The target is a thioredoxin-dependent peroxiredoxin from Sutterellaceae, possibly one domain of the full protein. Enzymes of this family reduce peroxides using a reactive cysteine. The site of interest combines helix, strand and loop, and the binder facing it is a 64-residue minibinder.

Target sequence: MTDGRDLKAGDKAPDFELMTDAGESVRLSELRGHKVILYFYPEDNTPGCTAQAQDFRDTIKDFKALGYSIYGVSNDNQASHCDFRDRYKLTFPLLCDTDRTVSNLYGVMTEQVKDGKPRIRIERSTFVIDENGVLTHVLRNVVARVHVGELLKLLSGKDA

Starting binder: SSFFQYFSKKTRNIIFRILERMKAVVSRRLGEIEDDDGKEEETQKLLAIHAVISRMMDEAKKLN

Every structure here is computed, and every statement about binding comes from a prediction rather than a measurement.

On the target, the site includes the start of a helix around T46 to C49, a strand region rich in basic side chains, and a loop from N141 to V146 that leads toward the helical residue E150. The binder presents two helices joined by an acidic loop. In the starting model, its loop residues E34 and D35 lie by the target's G48, while its second helix runs past the target's R145 and V146. Each trial is built on, and compared with, the best design so far, which we call the incumbent.

Trial 1 makes the replacement H50Y in the binder's second helix, and the modelled interface improves. Histidine rests against the target's V146. Tyrosine keeps that contact and also reaches the target's E150, lying against it and forming a hydrogen bond. A plausible reading is that the longer aromatic side chain suits a nonpolar patch with a carboxylate at its edge. Elsewhere, binder K23 loses its salt bridge to E150, while binder D35 gains one to the target's R124 and a hydrogen bond to the backbone of C49. The H50Y design becomes the incumbent.

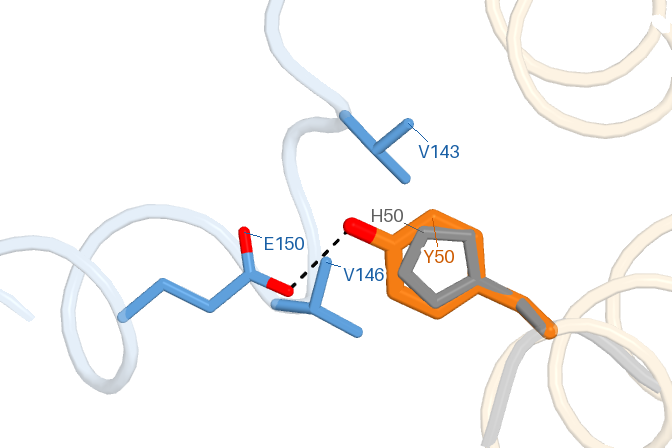
H50Y beside target V143, V146 and E150, with the old binder laid onto the new pose, the old side chain gray, the new one orange and the target's residues blue. In every panel, a dashed line is a polar contact in that particular model; the text follows the consensus of the predictions, so the two can differ.

Trial 2 tests E40A, near the start of the second helix. Predicted affinity is lower. The glutamate forms a salt bridge with the target's R145, whereas alanine, short and uncharged, makes no lasting contact. Losing that charge pair is the simplest explanation, and E40 stays.

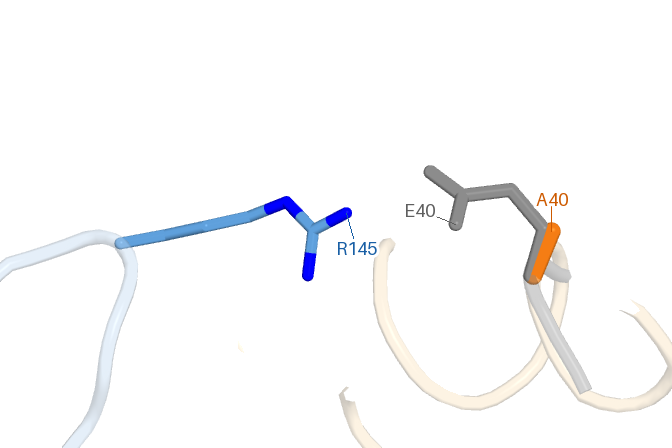
E40A and the target's R145.

Trial 3 introduces D35N in the binder's loop, and the predicted effect is negative. The aspartate hydrogen-bonds to the target's T46 and to the backbone of G48 and C49, and it pairs with R121 and R124. Asparagine retains the bonds to T46 and G48 but loses the C49 bond and the salt bridges. Next door, binder E34 lets go of the target's A144 and the backbone of R145. Since the two side chains are nearly the same size, charge probably matters here: a carboxylate suits both the arginines and the exposed backbone NH groups at the start of a helix.

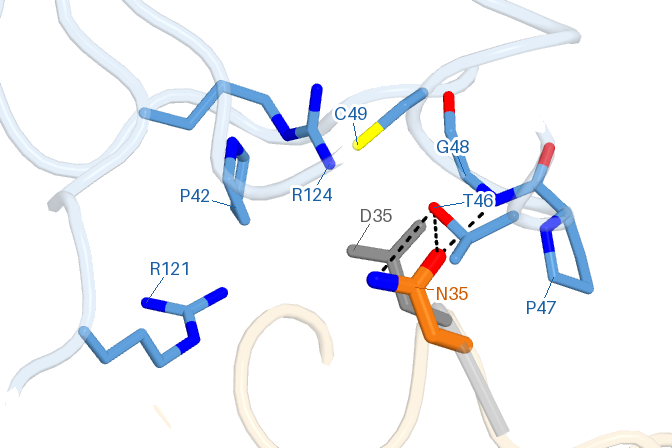
D35N among target P42, T46, P47, G48, C49, R121 and R124.

With D36K, in trial 4, the modelled interface deteriorates sharply. This loop aspartate only grazes the target's P47, and the lysine finds no steady partner, so direct contacts explain little. The larger change is at binder E34, which loses its backbone hydrogen bond with the target's G48 and its hold on A144. A few gains, including the return of the salt bridge from binder K23 to target E150, do not compensate. We may infer that a positive charge near this basic surface unsettles the loop.

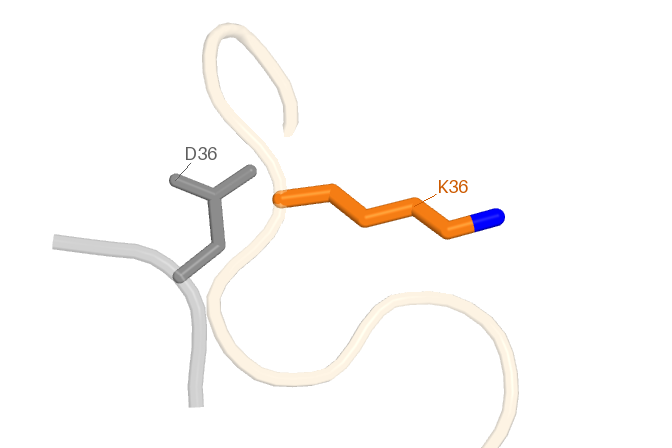
D36K, with no target residue close enough to be drawn.

Trial 5 places K23I in the first helix and leaves predicted affinity essentially unchanged. In the incumbent, the lysine has only a marginal contact with the target's E150, and isoleucine has no consistent contact at all. There seems to be little to lose at this position, and the incumbent stands.

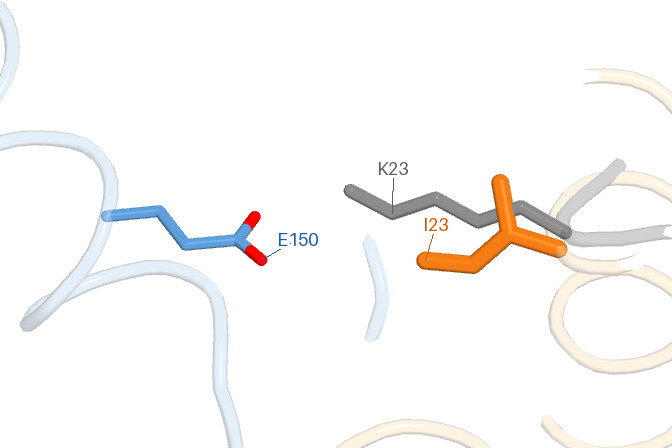
K23I and the target's E150.

Trial 6 combines D37N in the loop with Y50F in the second helix. The predicted effect is negative. Asparagine leans on the target's P47 just as aspartate does. Phenylalanine stays against V146 but, lacking the hydroxyl, loses the hydrogen bond to E150 and no longer lies against that residue. This makes Y50F the more obvious suspect, although D37N also removes a negative charge from the loop, and the trial cannot separate the two.

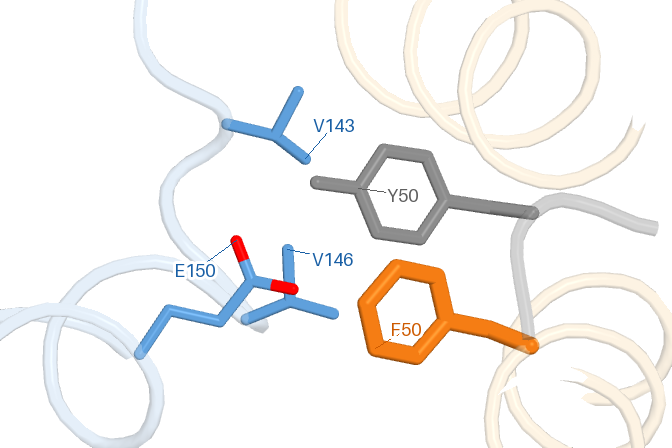
Y50F with target V143, V146 and E150.

For S27L, the first-helix replacement of trial 7, the predicted effect is neutral. Serine just brushes the target's V143, and leucine makes a proper nonpolar contact with it. At the same time, binder L30 loses its own contact with V143, Y50 packs less closely with the target's E150, and E34 loses its backbone bond to the target's R145. The leucine appears to trade contacts rather than add to them, and it is not adopted.

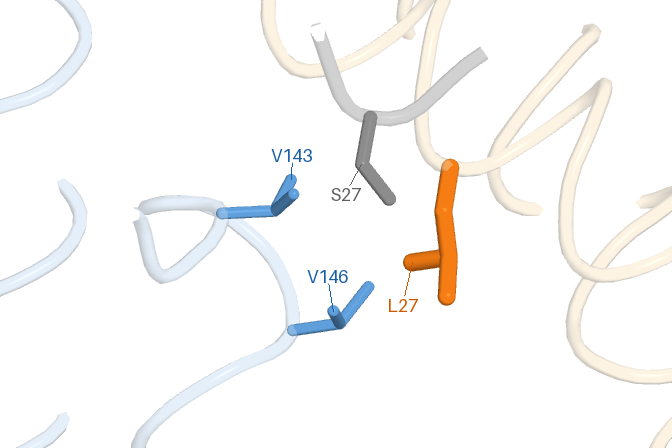
S27L near target V143 and V146.

Trial 8 pairs E32V, at the end of the first helix, with K39Y in the loop. Predicted affinity is higher. Neither original residue has a steady contact with the target. Now V32 sits against the target's K114 and makes a backbone hydrogen bond to R119, while Y39 also lies against K114 and hydrogen-bonds to D115. Binder D36 joins them with a salt bridge to K114.

A lysine has a hydrocarbon stem and a charged tip, so valine and an aromatic ring can cover the stem while a carboxylate meets the tip. That arrangement may account for the gain, though neither replacement can take the credit alone. Both are carried forward with Y50 in the new incumbent.

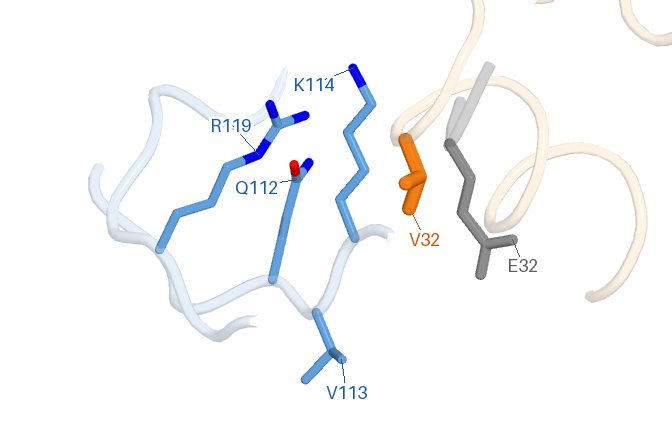
E32V beside target Q112, V113, K114 and R119.

In trial 9, V32D and Y50I are made together, and predicted affinity is much lower. Aspartate gives up the valine's contact with the target's K114 and its backbone bond to R119, keeping only faint contact with Q112 and R119. Binder Y39 also comes away from K114. Isoleucine still meets the target's V146 but loses V143 and E150, both of which tyrosine reaches in the incumbent. Two separate patches are disturbed, so the blame cannot be divided.

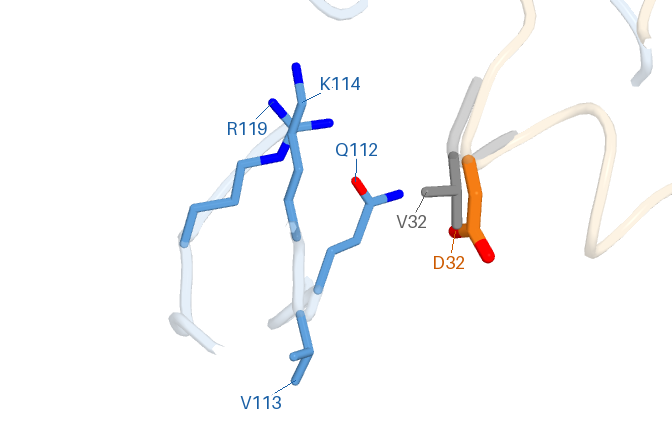
V32D with target Q112, V113, K114 and R119.

Trial 10 brings E34D in the loop and T43M in the second helix. The modelled interface deteriorates. Aspartate preserves the glutamate's salt bridge to the target's R124 and its backbone bonds with G48 and R145, but neither touches A144 nor bonds to its backbone. Methionine lies against R145, which threonine hardly reaches, yet the salt bridge from binder E40 to that arginine disappears. The shorter acid may lack reach, the methionine may displace a useful pairing, or both may contribute.

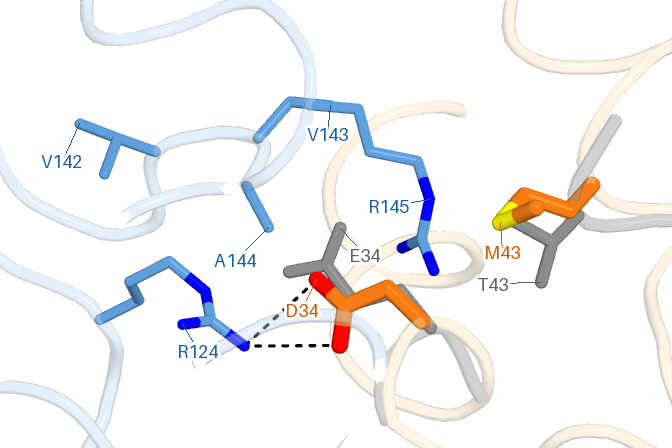
E34D and T43M, with target R124 and V142 to R145.

When trial 11 makes the loop replacements E34I and Y39D, the predicted effect is strongly negative. Isoleucine loses the salt bridge and hydrogen bonds of E34 and only skims the target around G48 and A144. Aspartate at 39 keeps nothing of the tyrosine's contact with the target's K114 and D115. Binder D36 gains salt bridges to the target's R119 and R121, but V32 loses its bond to R119 and L47 leaves R145. New charge pairs do not guarantee a better model when the surrounding fit is lost.

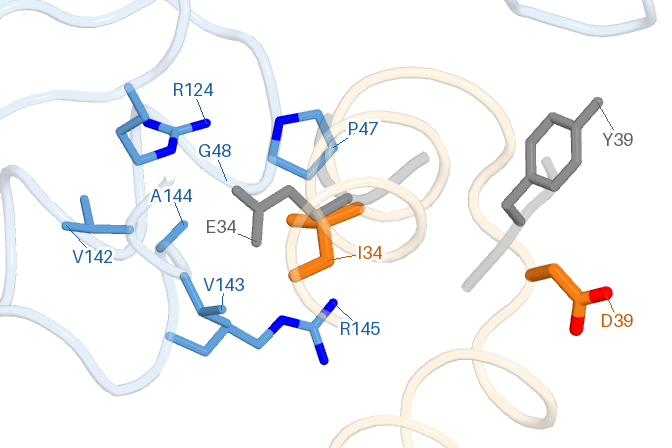
E34I and Y39D, with target P47, G48, R124 and V142 to R145.

Trial 12 puts E34F and Y39E at the same positions. Predicted affinity is far lower. The variant cannot be placed reliably on the target, so there are no new contacts to interpret. From the incumbent we can only infer that a bulky ring is a poor substitute for the glutamate that meets the target's R124, and that an acid may be unwelcome beside the target's D115.

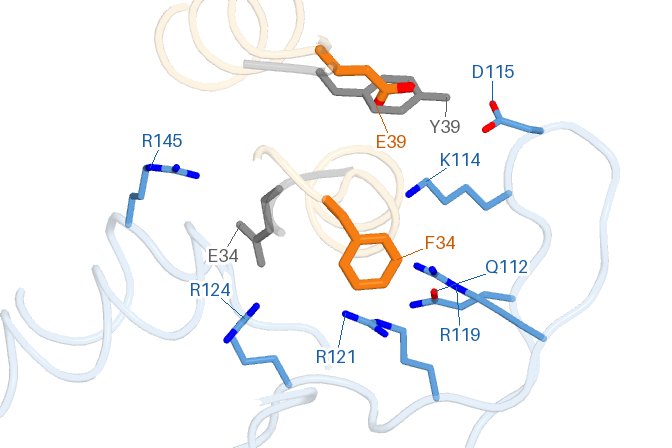
E34F and Y39E laid onto the earlier design's pose, with target residues including K114, D115, R124 and R145.

The loop replacement D37E, in trial 13, leaves the modelled interface about as good as before. The longer side chain turns a glancing contact with the target's P47 into a firmer one and keeps the negative charge. That extra contact brings no evident benefit, so D37 remains.

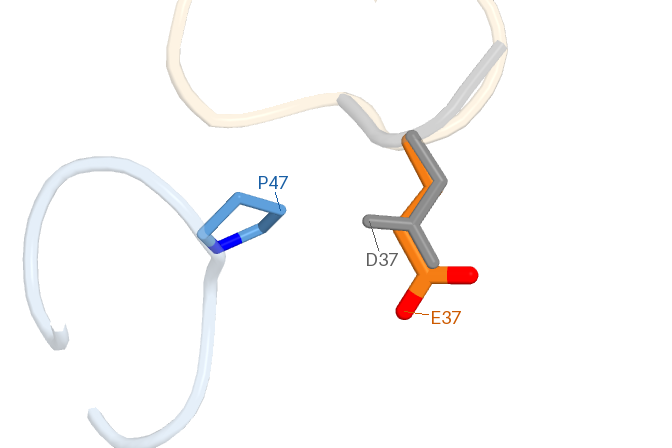
D37E and the target's P47.

Trial 14 joins Y39E to E40P, where the loop enters the second helix, and predicted affinity is lower. Neither new residue holds on to the target. The tyrosine's contacts with K114 and D115 vanish, as does the glutamate's salt bridge with R145. Proline may also constrain the backbone, but the result agrees with E40A, which loses the same bridge without a proline. The share due to Y39E is unresolved.

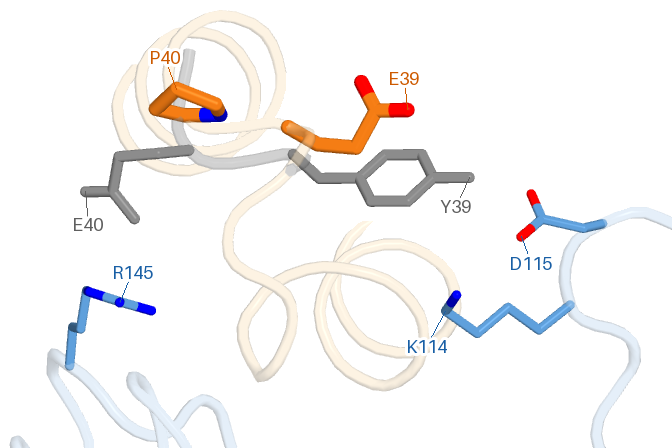
Y39E and E40P, with target K114, D115 and R145.

Trial 15 tests R28W in the first helix together with D35T in the loop. The modelled interface deteriorates. Arginine is only loosely in touch with the target's N141, and tryptophan merely skirts N141 and V113. Threonine nestles against the target's P42, T46 and R121 and hydrogen-bonds to R121, but it gives up the aspartate's bonds to T46, G48 and C49 and the salt bridge with R124. This echoes D35N and suggests again that position 35 needs its carboxylate, although the tryptophan may play a part.

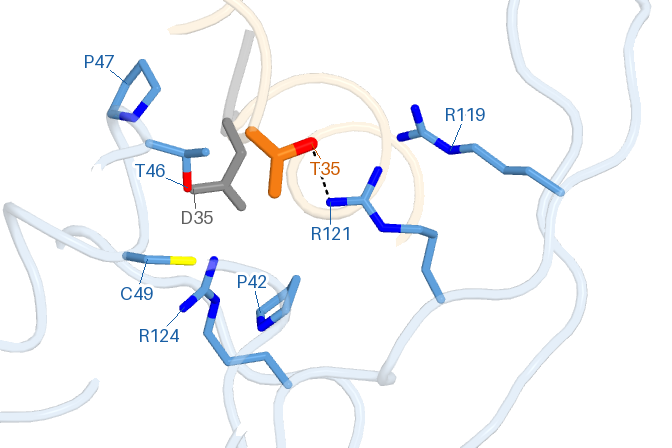
D35T among target P42, T46, P47, C49, R119, R121 and R124.

Trial 16 makes the replacement R28K, with no appreciable predicted effect. Both side chains are long and positive, and both sit at the limit of contact with the target's N141. The incumbent is retained.

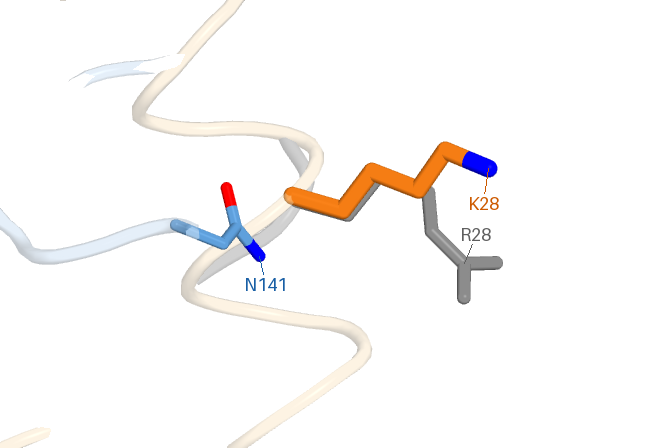
R28K and the target's N141.

The best design overall is the one from trial 8, carrying E32V, K39Y and H50Y. Its interface is modelled with confidence, and its predicted affinity is much higher than that of the starting binder.

Final binder: SSFFQYFSKKTRNIIFRILERMKAVVSRRLGVIEDDDGYEEETQKLLAIYAVISRMMDEAKKLN

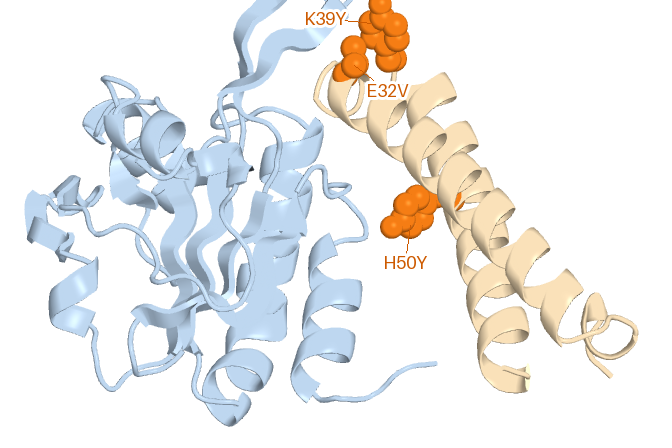
The whole final complex, with the target pale blue, the binder pale orange and the side chains that differ from the start as orange spheres.

For this target, the predictions favor an acidic binder loop at the centre of the interface. Aspartate at 35 meets the target's T46 to C49 segment and R124, and glutamate at 34 spans G48, R124 and the backbone of A144 and R145. Glutamate at 40 pairs with the target's R145, against which binder L47 also rests. On one flank, the models favor valine at 32 and tyrosine at 39 as a pair, enclosing the target's K114 with help from binder D36. On the other, they favor tyrosine at 50, whose ring covers the target's V143 and V146 while its hydroxyl reaches E150.

The predictions argue most directly against neutralizing binder position 35 or 40 and against a positive charge at 36. Shortening E34 or making it nonpolar, putting acids at 32 or 39, and removing the hydroxyl at 50 also look unfavorable, though that evidence comes from combined replacements. Positions 23, 27, 28 and 37 each tolerate a replacement without predicted gain, so the models give priority to preserving the loop's polar network and the packing on either side of it.